Designing an antibody Fv against a thioredoxin-like fold protein

The target is a thioredoxin-like fold domain-containing protein from Acidobacteriota: MAVSVIEILGSGCPHCYETFRVVRHVVDEAKLACRLDKVESLERMADLGVVSTPAIAFDGKVVFSGRIPKSEEVRRLLGLV

The starting heavy chain (HC) and light chain (LC), each numbered sequentially, are: VH: DVQLQESGPSLVKPSQTLSLTCSVTGDSSSIQFWSWIRKFPGNRLEYMGYVSKSGSTYYNPSLKSRISITRDTSKNQYYLDLNSVTTEDTATYYCANDRLDYWGQGTLVTVSA VL: DIVLTQSPATLSVTPGNSVSLSCRASQSVGKNLHWYQQKSHESPRLLIKAASTLMSGIPSRFSGSGSGTDFTLSINSVETEDFGMYFCQQSFSSPLTFGGGTKLEIK

The two are predicted to dock like this:
């Protein structure tokens, strides 16, 4: 059940950029073969039911939102720990 | 269906705060974000920012130090505050939903001494 | 900011003729380009989303095409109700931006 696509959702705010950096670091460190996208489209955020930003979606399902995650939290969400 | 309506003063003096309300009626249960857009004389449109149901905000960097967008979900109302206005802020102000397919009728705000 | 350049600024047409309106983006927006109509004293009306998807209730004489940086709105057999302003809008990158508009007027 490997994640194919990770979306970091939110308009270009500092918290959204930092969330992207944290997730990219974990993905790179673990050498995961998934696509990581930064998404600023309100339509896409609405389609996924995002209510708080920044948000993280795995294969179109929101798994985290409302703040910058710690690296440990991202590893747990990806099943790395 | 959903309907949006802007309300607030039509005349604001320079250096004051422009305050507008977006009142939402109808079925808005599927809408997650609420936007403010303005149209200047000469037909230039500017996206100003949004607020989400949970209170997350985005502000256009051109306005970031002067703009605040808030909400009262119990009243289904969304508010725009624009501080320290000048005559260059004269525009028609619209509220809209996240997909920008529902718009209010717009309200003209004139900034004049 | 992504700049959207619309041309022509004004387009004069006799009803019954067909027209094309151009929107060019300063960088790729993929298909995240939308078209609005605004008539005098009205709010903008979304005509076409995602470059080519016609919104419900919009006449089939309207169509959109393009992706990346070059987009076209086409109106086949313009009717008198079609006169007004047309704007493109991108939703790819914040801030959301609009084109400067094309005025469609009677010749």
């Amino acid at each position: 059940m490997a994640v194919s696509v990770i979306e970091i959702l939110g308009s270009g705010c500092p918290h959204c950029y930092e969330t992207f950096r944290v997730v990219r670091h974990v993905v790179d460190e673990a050498k995961l073969a998934c696509r990581l996208d930064k998404v600023e489209s309100l339509e896409r955020m609405a389609d996924l039911g995002v209510v708080s930003t920044p948000a993280i979606a795995f294969d179109g399902k929101v798994v985290f939102s409302g703040r910058i995650p710690k690296s440990e939290e991202v590893r747990r969400l990806l099943g790395l720990v | 269906d959903v309907q949006l309506q802007e309300s607030g003063p039509s005349l604001v003096k320079p250096s004051q705060t422009l305050s507008l309300t977006c009142s939402v009626t109808g079925d808005s249960s599927s809408i997650q974000f609420w936007s403010w857009i303005r149209k200047f004389p000469g037909n230039r449109l500017e996206y100003m920012g949004y607020v989400s149901k949970s209170g997350s905000t985005y502000y256009n960097p051109s306005l970031k130090s002067r703009i605040s967008i808030t909400r009262d979900t119990s009243k289904n109302q969304y508010y725009l505050d624009l501080n320290s206005v000048t005559t260059e802020d004269t525009a028609t102000y619209y509220c809209a939903n996240d997909r920008l397919d529902y718009w209010g009728q717009g309200t003209l705000v004139t900034v004049s001494a | 900011d992504i700049v959207l350049t619309q041309s022509p600024a004004t387009l004069s047409v006799t009803p019954g003729n067909s027209v094309s309106l151009s929107c060019r983006a300063s960088q790729s927006v993929g298909k995240n380009l939308h078209w609005y109509q605004q008539k005098s004293h009205e709010s903008p009306r979304l005509l076409i989303k995602a470059a080519s998807t016609l919104m419900s209730g919009i006449p089939s004489r309207f169509s959109g095409s393009g992706s990346g940086t070059d987009f076209t709105l086409s109106i086949n057999s313009v009717e008198t109700e079609d006169f007004g302003m047309y704007f493109c809008q991108q939703s790819f990158s914040s801030p959301l931006t609009f084109g400067g508009g094309t005025k469609l007027e009677i010749k």

Every structure and outcome here is a computed prediction, with no experiment to confirm it.

Does the binder bind the target better with LC N32R? Yes, it is predicted to bind better. In CDR-L1, N32 makes no lasting contact. Arginine reaches far enough to lie against target S41, hydrogen-bond to it and form a salt bridge with target E43. LC H34 and LC S91 also gain hydrogen bonds to E43. These additions plausibly outweigh the nearby positive charge of target R44. The variant becomes the parent sequence.

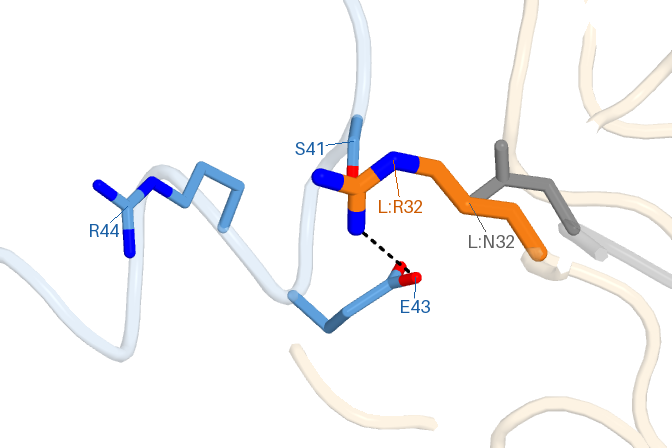
LC N32R is shown near target S41, E43 and R44, with the old side chain gray, the new one orange and the target's residues blue. These views use one predicted model apiece and draw its polar contacts as dashes; the description keeps to bonds found in a majority of the models.

Is the variant with HC D98R and LC F92I a stronger binder than the parent sequence? No, it is predicted to be far weaker. In the parent, D98 in CDR-H3 rests against target L42 and A46, while F92 in CDR-L3 only grazes target E40. The model cannot place the variant reliably, and this round alone cannot say which substitution is responsible. Neither is kept.

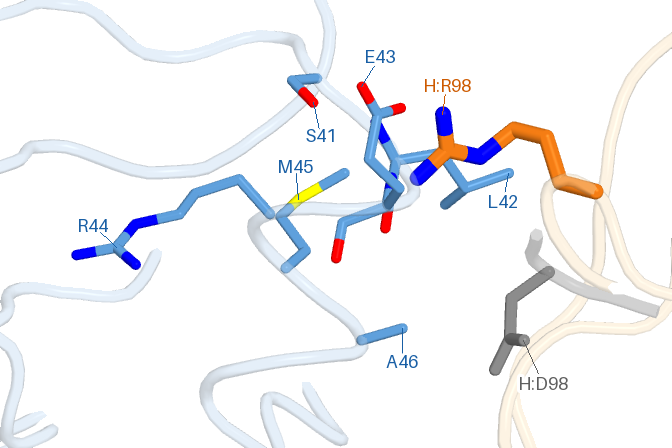
HC D98R is overlaid on the parent's pose, with target S41 through A46 drawn.

How does LC S91T rate as a change to binding? Harmful, most likely. This CDR-L3 serine hydrogen-bonds to target E43. Threonine keeps that bond and also presses against E43, so no lost contact explains the decline. Perhaps there is too little room for the extra methyl group. S91 stays.

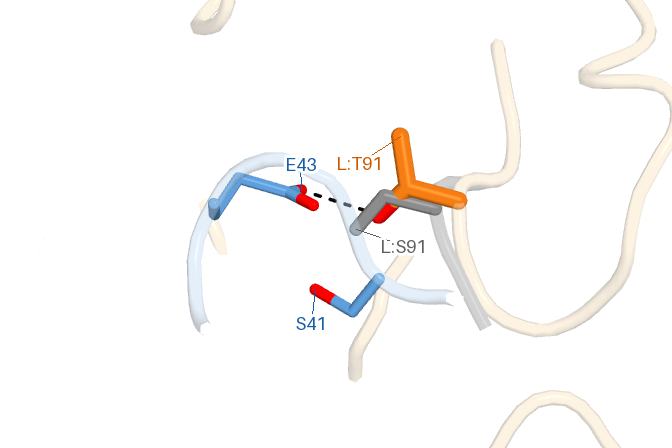
LC S91T is shown with target S41 and E43.

If HC D98R were built on its own, would it beat the parent sequence? Probably not; it is expected to fall far short. Again no dependable pose emerges, so this substitution suffices for a large loss without LC F92I, whose own effect remains unknown. Aspartate fits against target L42 and A46 in the helix, where arginine may be too long or unfavorably charged beside HC R99. The parent is unchanged.

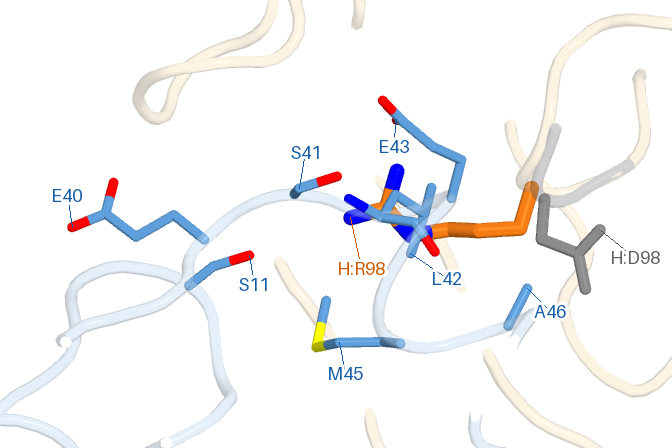
HC D98R alone is overlaid on the parent's pose, near target L42, M45 and A46.

Suppose someone claims that HC Q32E with LC S93G makes a better binder. Should you agree? No, predicted binding is much worse. Q32 in CDR-H1 lies against target V51, and S93 in CDR-L3 just brushes target E40. The variant has no trustworthy pose. A charge beside a hydrophobic valine could be costly, as could a more flexible loop, but the two effects cannot be separated. Both substitutions are dropped.

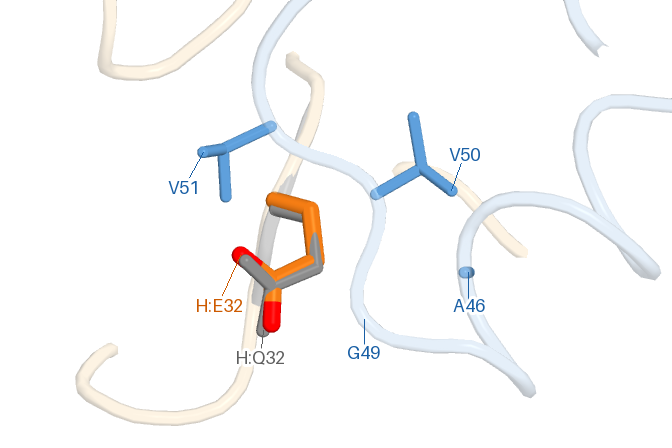
HC Q32E is shown with target A46, G49, V50 and V51.

Can you tell whether LC R32Q gives the target a stronger partner than the parent sequence? The prediction is a weaker one. Glutamine gives up arginine's salt bridge to target E43 and its hydrogen bond to target S41, which it now scarcely reaches. LC H34 and LC S91 lose their bonds to E43, and a new salt bridge from LC K49 to E43 does not make up the difference. With both asparagine and glutamine trailing arginine, reach and positive charge appear to matter here. R32 stays.

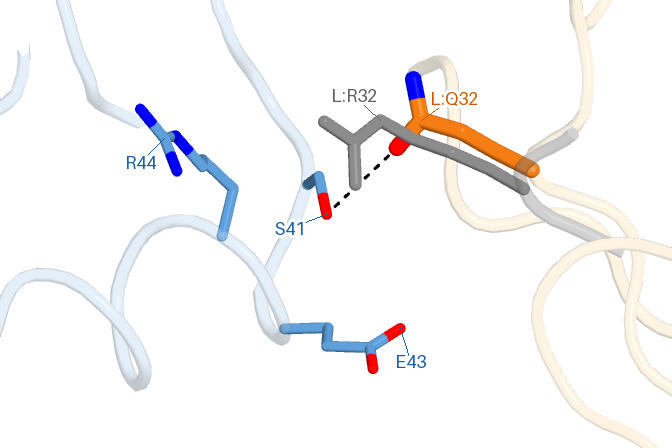
LC R32Q is shown with target S41, E43 and R44.

Does the binder bind better with HC R99Y? No, far worse, according to the model. R99 in CDR-H3 leans on target A46 and forms a salt bridge with target D47. The variant cannot be positioned with confidence. Tyrosine has no positive charge to offer D47, which is a likely reason. R99 is retained.

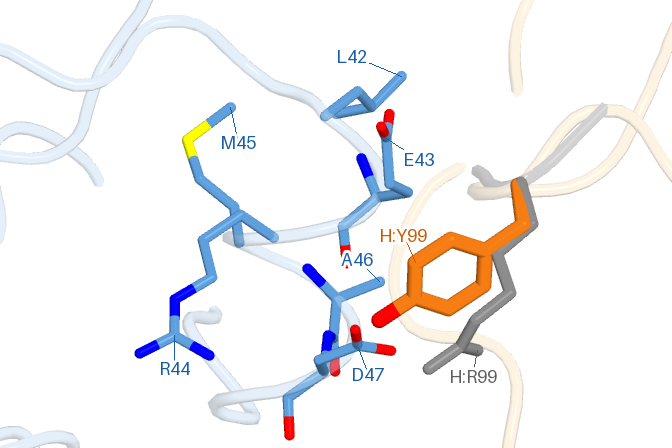
HC R99Y is overlaid on the parent's pose, with target L42 through D47 drawn.

Is the HC S52F variant a stronger binder than the parent sequence? Yes, it is computed to be stronger. This CDR-H2 serine hydrogen-bonds to the backbone of target V51. Phenylalanine trades that bond for broad contact along the target loop of V50, V51, S52 and T53, and covering this partly hydrophobic surface probably pays for the trade.

The neighbors adjust too. HC F33 leaves target V50 and T53, and HC S54 loses its hydrogen bond to target S52. Meanwhile HC Y47, HC Y50 and HC S56 gain contact with target L42, M45 and S52, respectively. HC S52F joins LC N32R in the parent sequence.

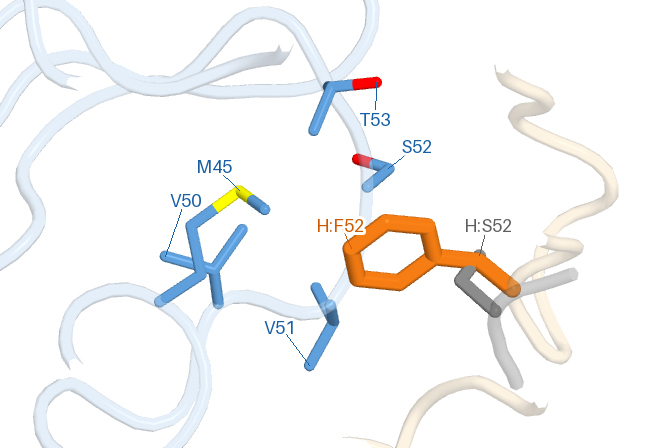
HC S52F is shown with target M45 and V50 through T53.

How would you rate HC R99I together with LC L96T? Very harmful to binding, most likely. Isoleucine cannot reproduce R99's salt bridge with target D47, and threonine puts a smaller, polar group where L96 in CDR-L3 meets target L42. No reliable pose results. The lost charge fits the tyrosine result, but either substitution could contribute, and neither is carried forward.

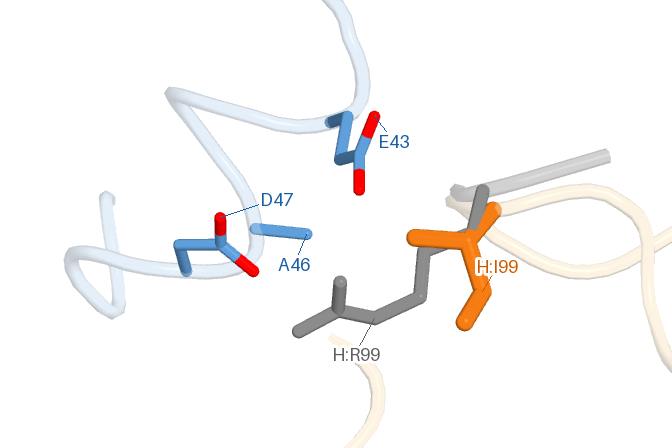
HC R99I is shown with target E43, A46 and D47.

Assuming HC Y58L were built, would it outdo the parent sequence? Probably not; it is predicted to fall well behind. Y58 in CDR-H2 sits against target S11, which leucine hardly touches. HC Y50 also loses both its hydrogen bond and its packing with S11, although HC S54 regains its bond to target S52. The two tyrosines seem to hold S11 together, with the ring at 58 supporting its neighbor. Y58 stays.

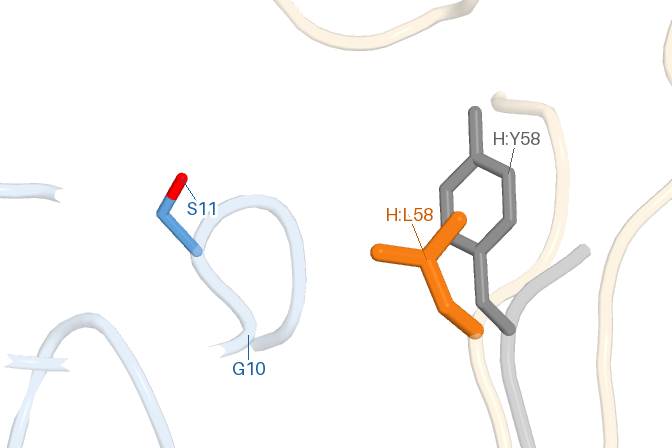
HC Y58L is shown with target G10 and S11.

Would you agree that HC R99F makes a better binder than the parent sequence? You should disagree, since modelled binding is far worse. Like tyrosine, phenylalanine yields no credible pose. Every uncharged replacement tried here, alone or paired, fares badly, which suggests that bulk against target A46 cannot stand in for the salt bridge to target D47. The parent keeps R99.

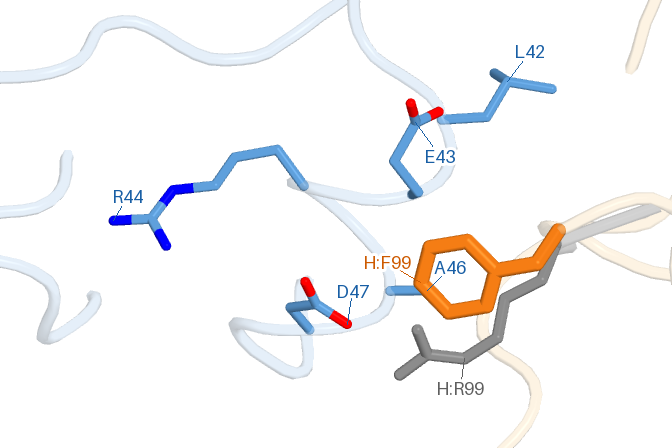
HC R99F is overlaid on the parent's pose, near target E43, A46 and D47.

Could you check whether LC S94P offers the target a stronger partner? It offers a weaker one, in the prediction. S94 in CDR-L3 hydrogen-bonds to target E40 through both backbone and side chain. Proline, lacking a backbone NH and a hydroxyl, simply rests against target S11 and E40. HC Q32 gains contact with target G49, but the added packing apparently does not replace the hydrogen bonds. S94 remains.

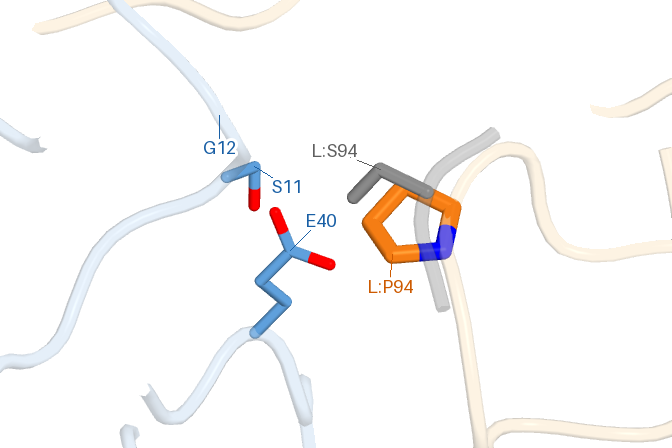
LC S94P is shown with target S11, G12 and E40.

Does the binder bind better with HC F33L and LC S91G? Yes, the model has it binding better. In CDR-H1, leucine keeps F33's contact with target L42 but not with M45. Glycine gives up S91's hydrogen bond to target E43 and only skims S41 and E43. Elsewhere, LC S93 gains a hydrogen bond to target E40, while HC S56 and HC L100 lose packing against target S52 and L42, respectively.

Contacts are mostly lost, so they do not readily explain the gain. Smaller side chains may let the surfaces settle together, which would fit the threonine result at LC 91, but neither substitution is tested alone. Both enter the parent sequence.

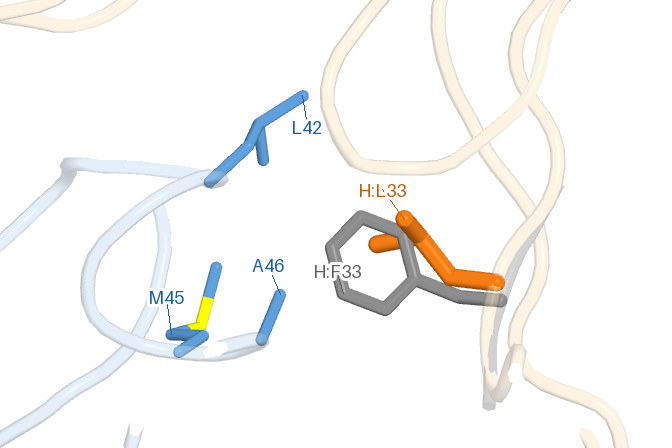
HC F33L is shown with target L42, M45 and A46.

Is the variant with HC F52P and HC S56P stronger than the parent sequence? No, it is expected to bind far more weakly. F52 covers target V50 through T53, and S56 hydrogen-bonds to the backbone of T53. The prolines remove both the ring and the hydroxyl and may distort CDR-H2. With no convincing pose and no separate tests, the blame cannot be divided. The parent stands.

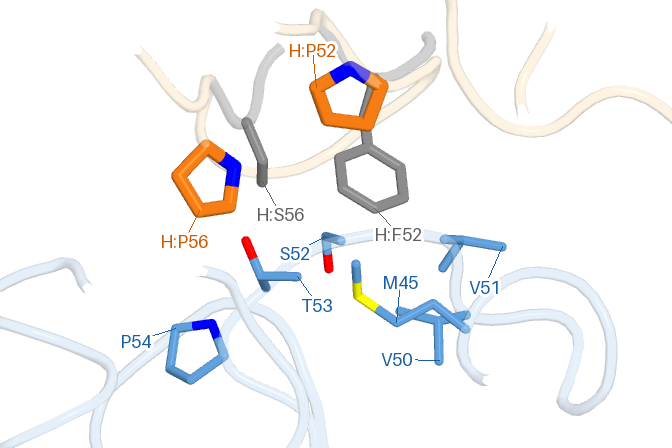
HC F52P and HC S56P are overlaid on the parent's pose, with target M45 and V50 through P54 drawn.

How does LC S93R rate as a change to binding? Neutral, most likely. Serine hydrogen-bonds to target E40, whereas arginine makes only glancing contact and forms no salt bridge. The serine's bond therefore seems to contribute little, and an opposite charge nearby is no guarantee of a gain. S93 is kept.

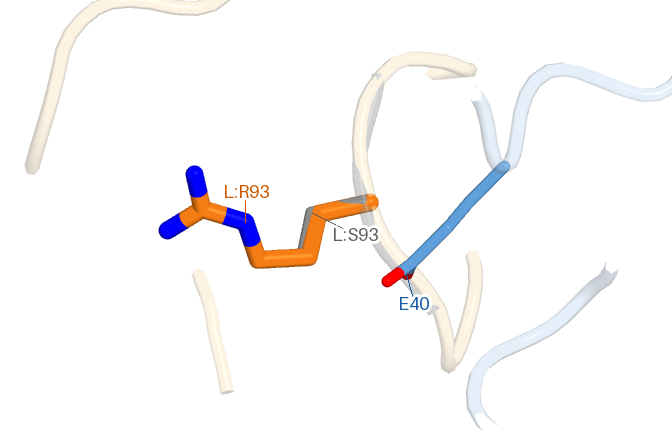
LC S93R is shown with target E40.

If HC S54R and LC S93R were built together, would they beat the parent sequence? Probably not; the two designs are predicted to be about even. In CDR-H2, R54 replaces serine's hydrogen bond to the target V51 backbone with packing against V51. R93 again merely skims target E40. Since LC S93R alone changes little, the trade at HC 54 also looks roughly even. Neither is adopted.

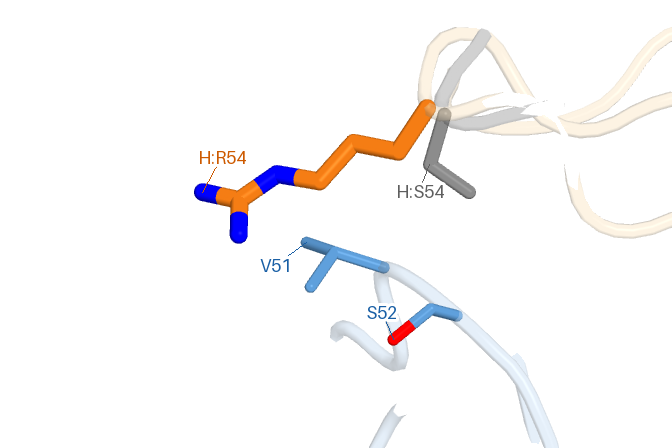
HC S54R is shown with target V51 and S52.

The best design overall carries HC F33L, HC S52F, LC N32R and LC S91G. It has a confidently modelled interface and is predicted to bind far better than the starting design: VH: DVQLQESGPSLVKPSQTLSLTCSVTGDSSSIQLWSWIRKFPGNRLEYMGYVFKSGSTYYNPSLKSRISITRDTSKNQYYLDLNSVTTEDTATYYCANDRLDYWGQGTLVTVSA VL: DIVLTQSPATLSVTPGNSVSLSCRASQSVGKRLHWYQQKSHESPRLLIKAASTLMSGIPSRFSGSGSGTDFTLSINSVETEDFGMYFCQQGFSSPLTFGGGTKLEIK

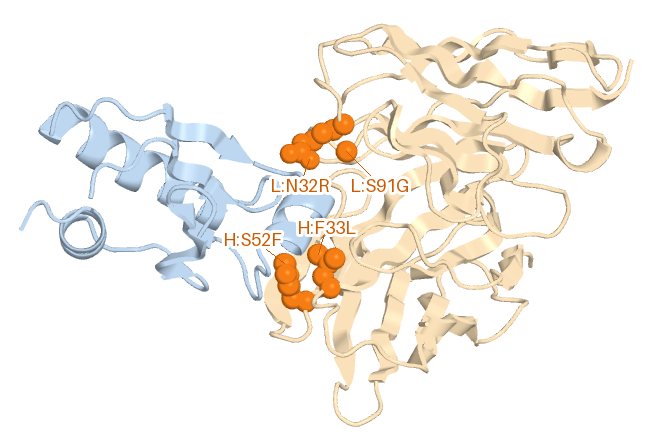
The whole final complex is shown with the target pale blue, the binder pale orange and the side chains that differ from the start as orange spheres.

Along the target's helix, the predictions favor arginine at HC 99 to pair with D47 and the short aspartate at HC 98 against A46. They also favor arginine at LC 32 beside S41 and E43, although in the final model it holds S41 without the salt bridge, while LC H34 bonds to E43. Target L42 is met by hydrophobic and aromatic side chains: HC L33, HC Y47, HC Y50 and LC L96.

At the target's loops, the predictions favor an aromatic ring at HC 52 across V50 to T53, tyrosines at HC 50 and 58 around S11, and a hydrogen-bonding serine at LC 94 for E40. Smaller residues at HC 33 and LC 91 are favored as a pair, and HC 54 and LC 93 tolerate arginine without benefit. The predictions argue against uncharged residues at HC 99, arginine at HC 98, leucine at HC 58, short amides at LC 32, added bulk at LC 91, and prolines at LC 94 or together at HC 52 and 56.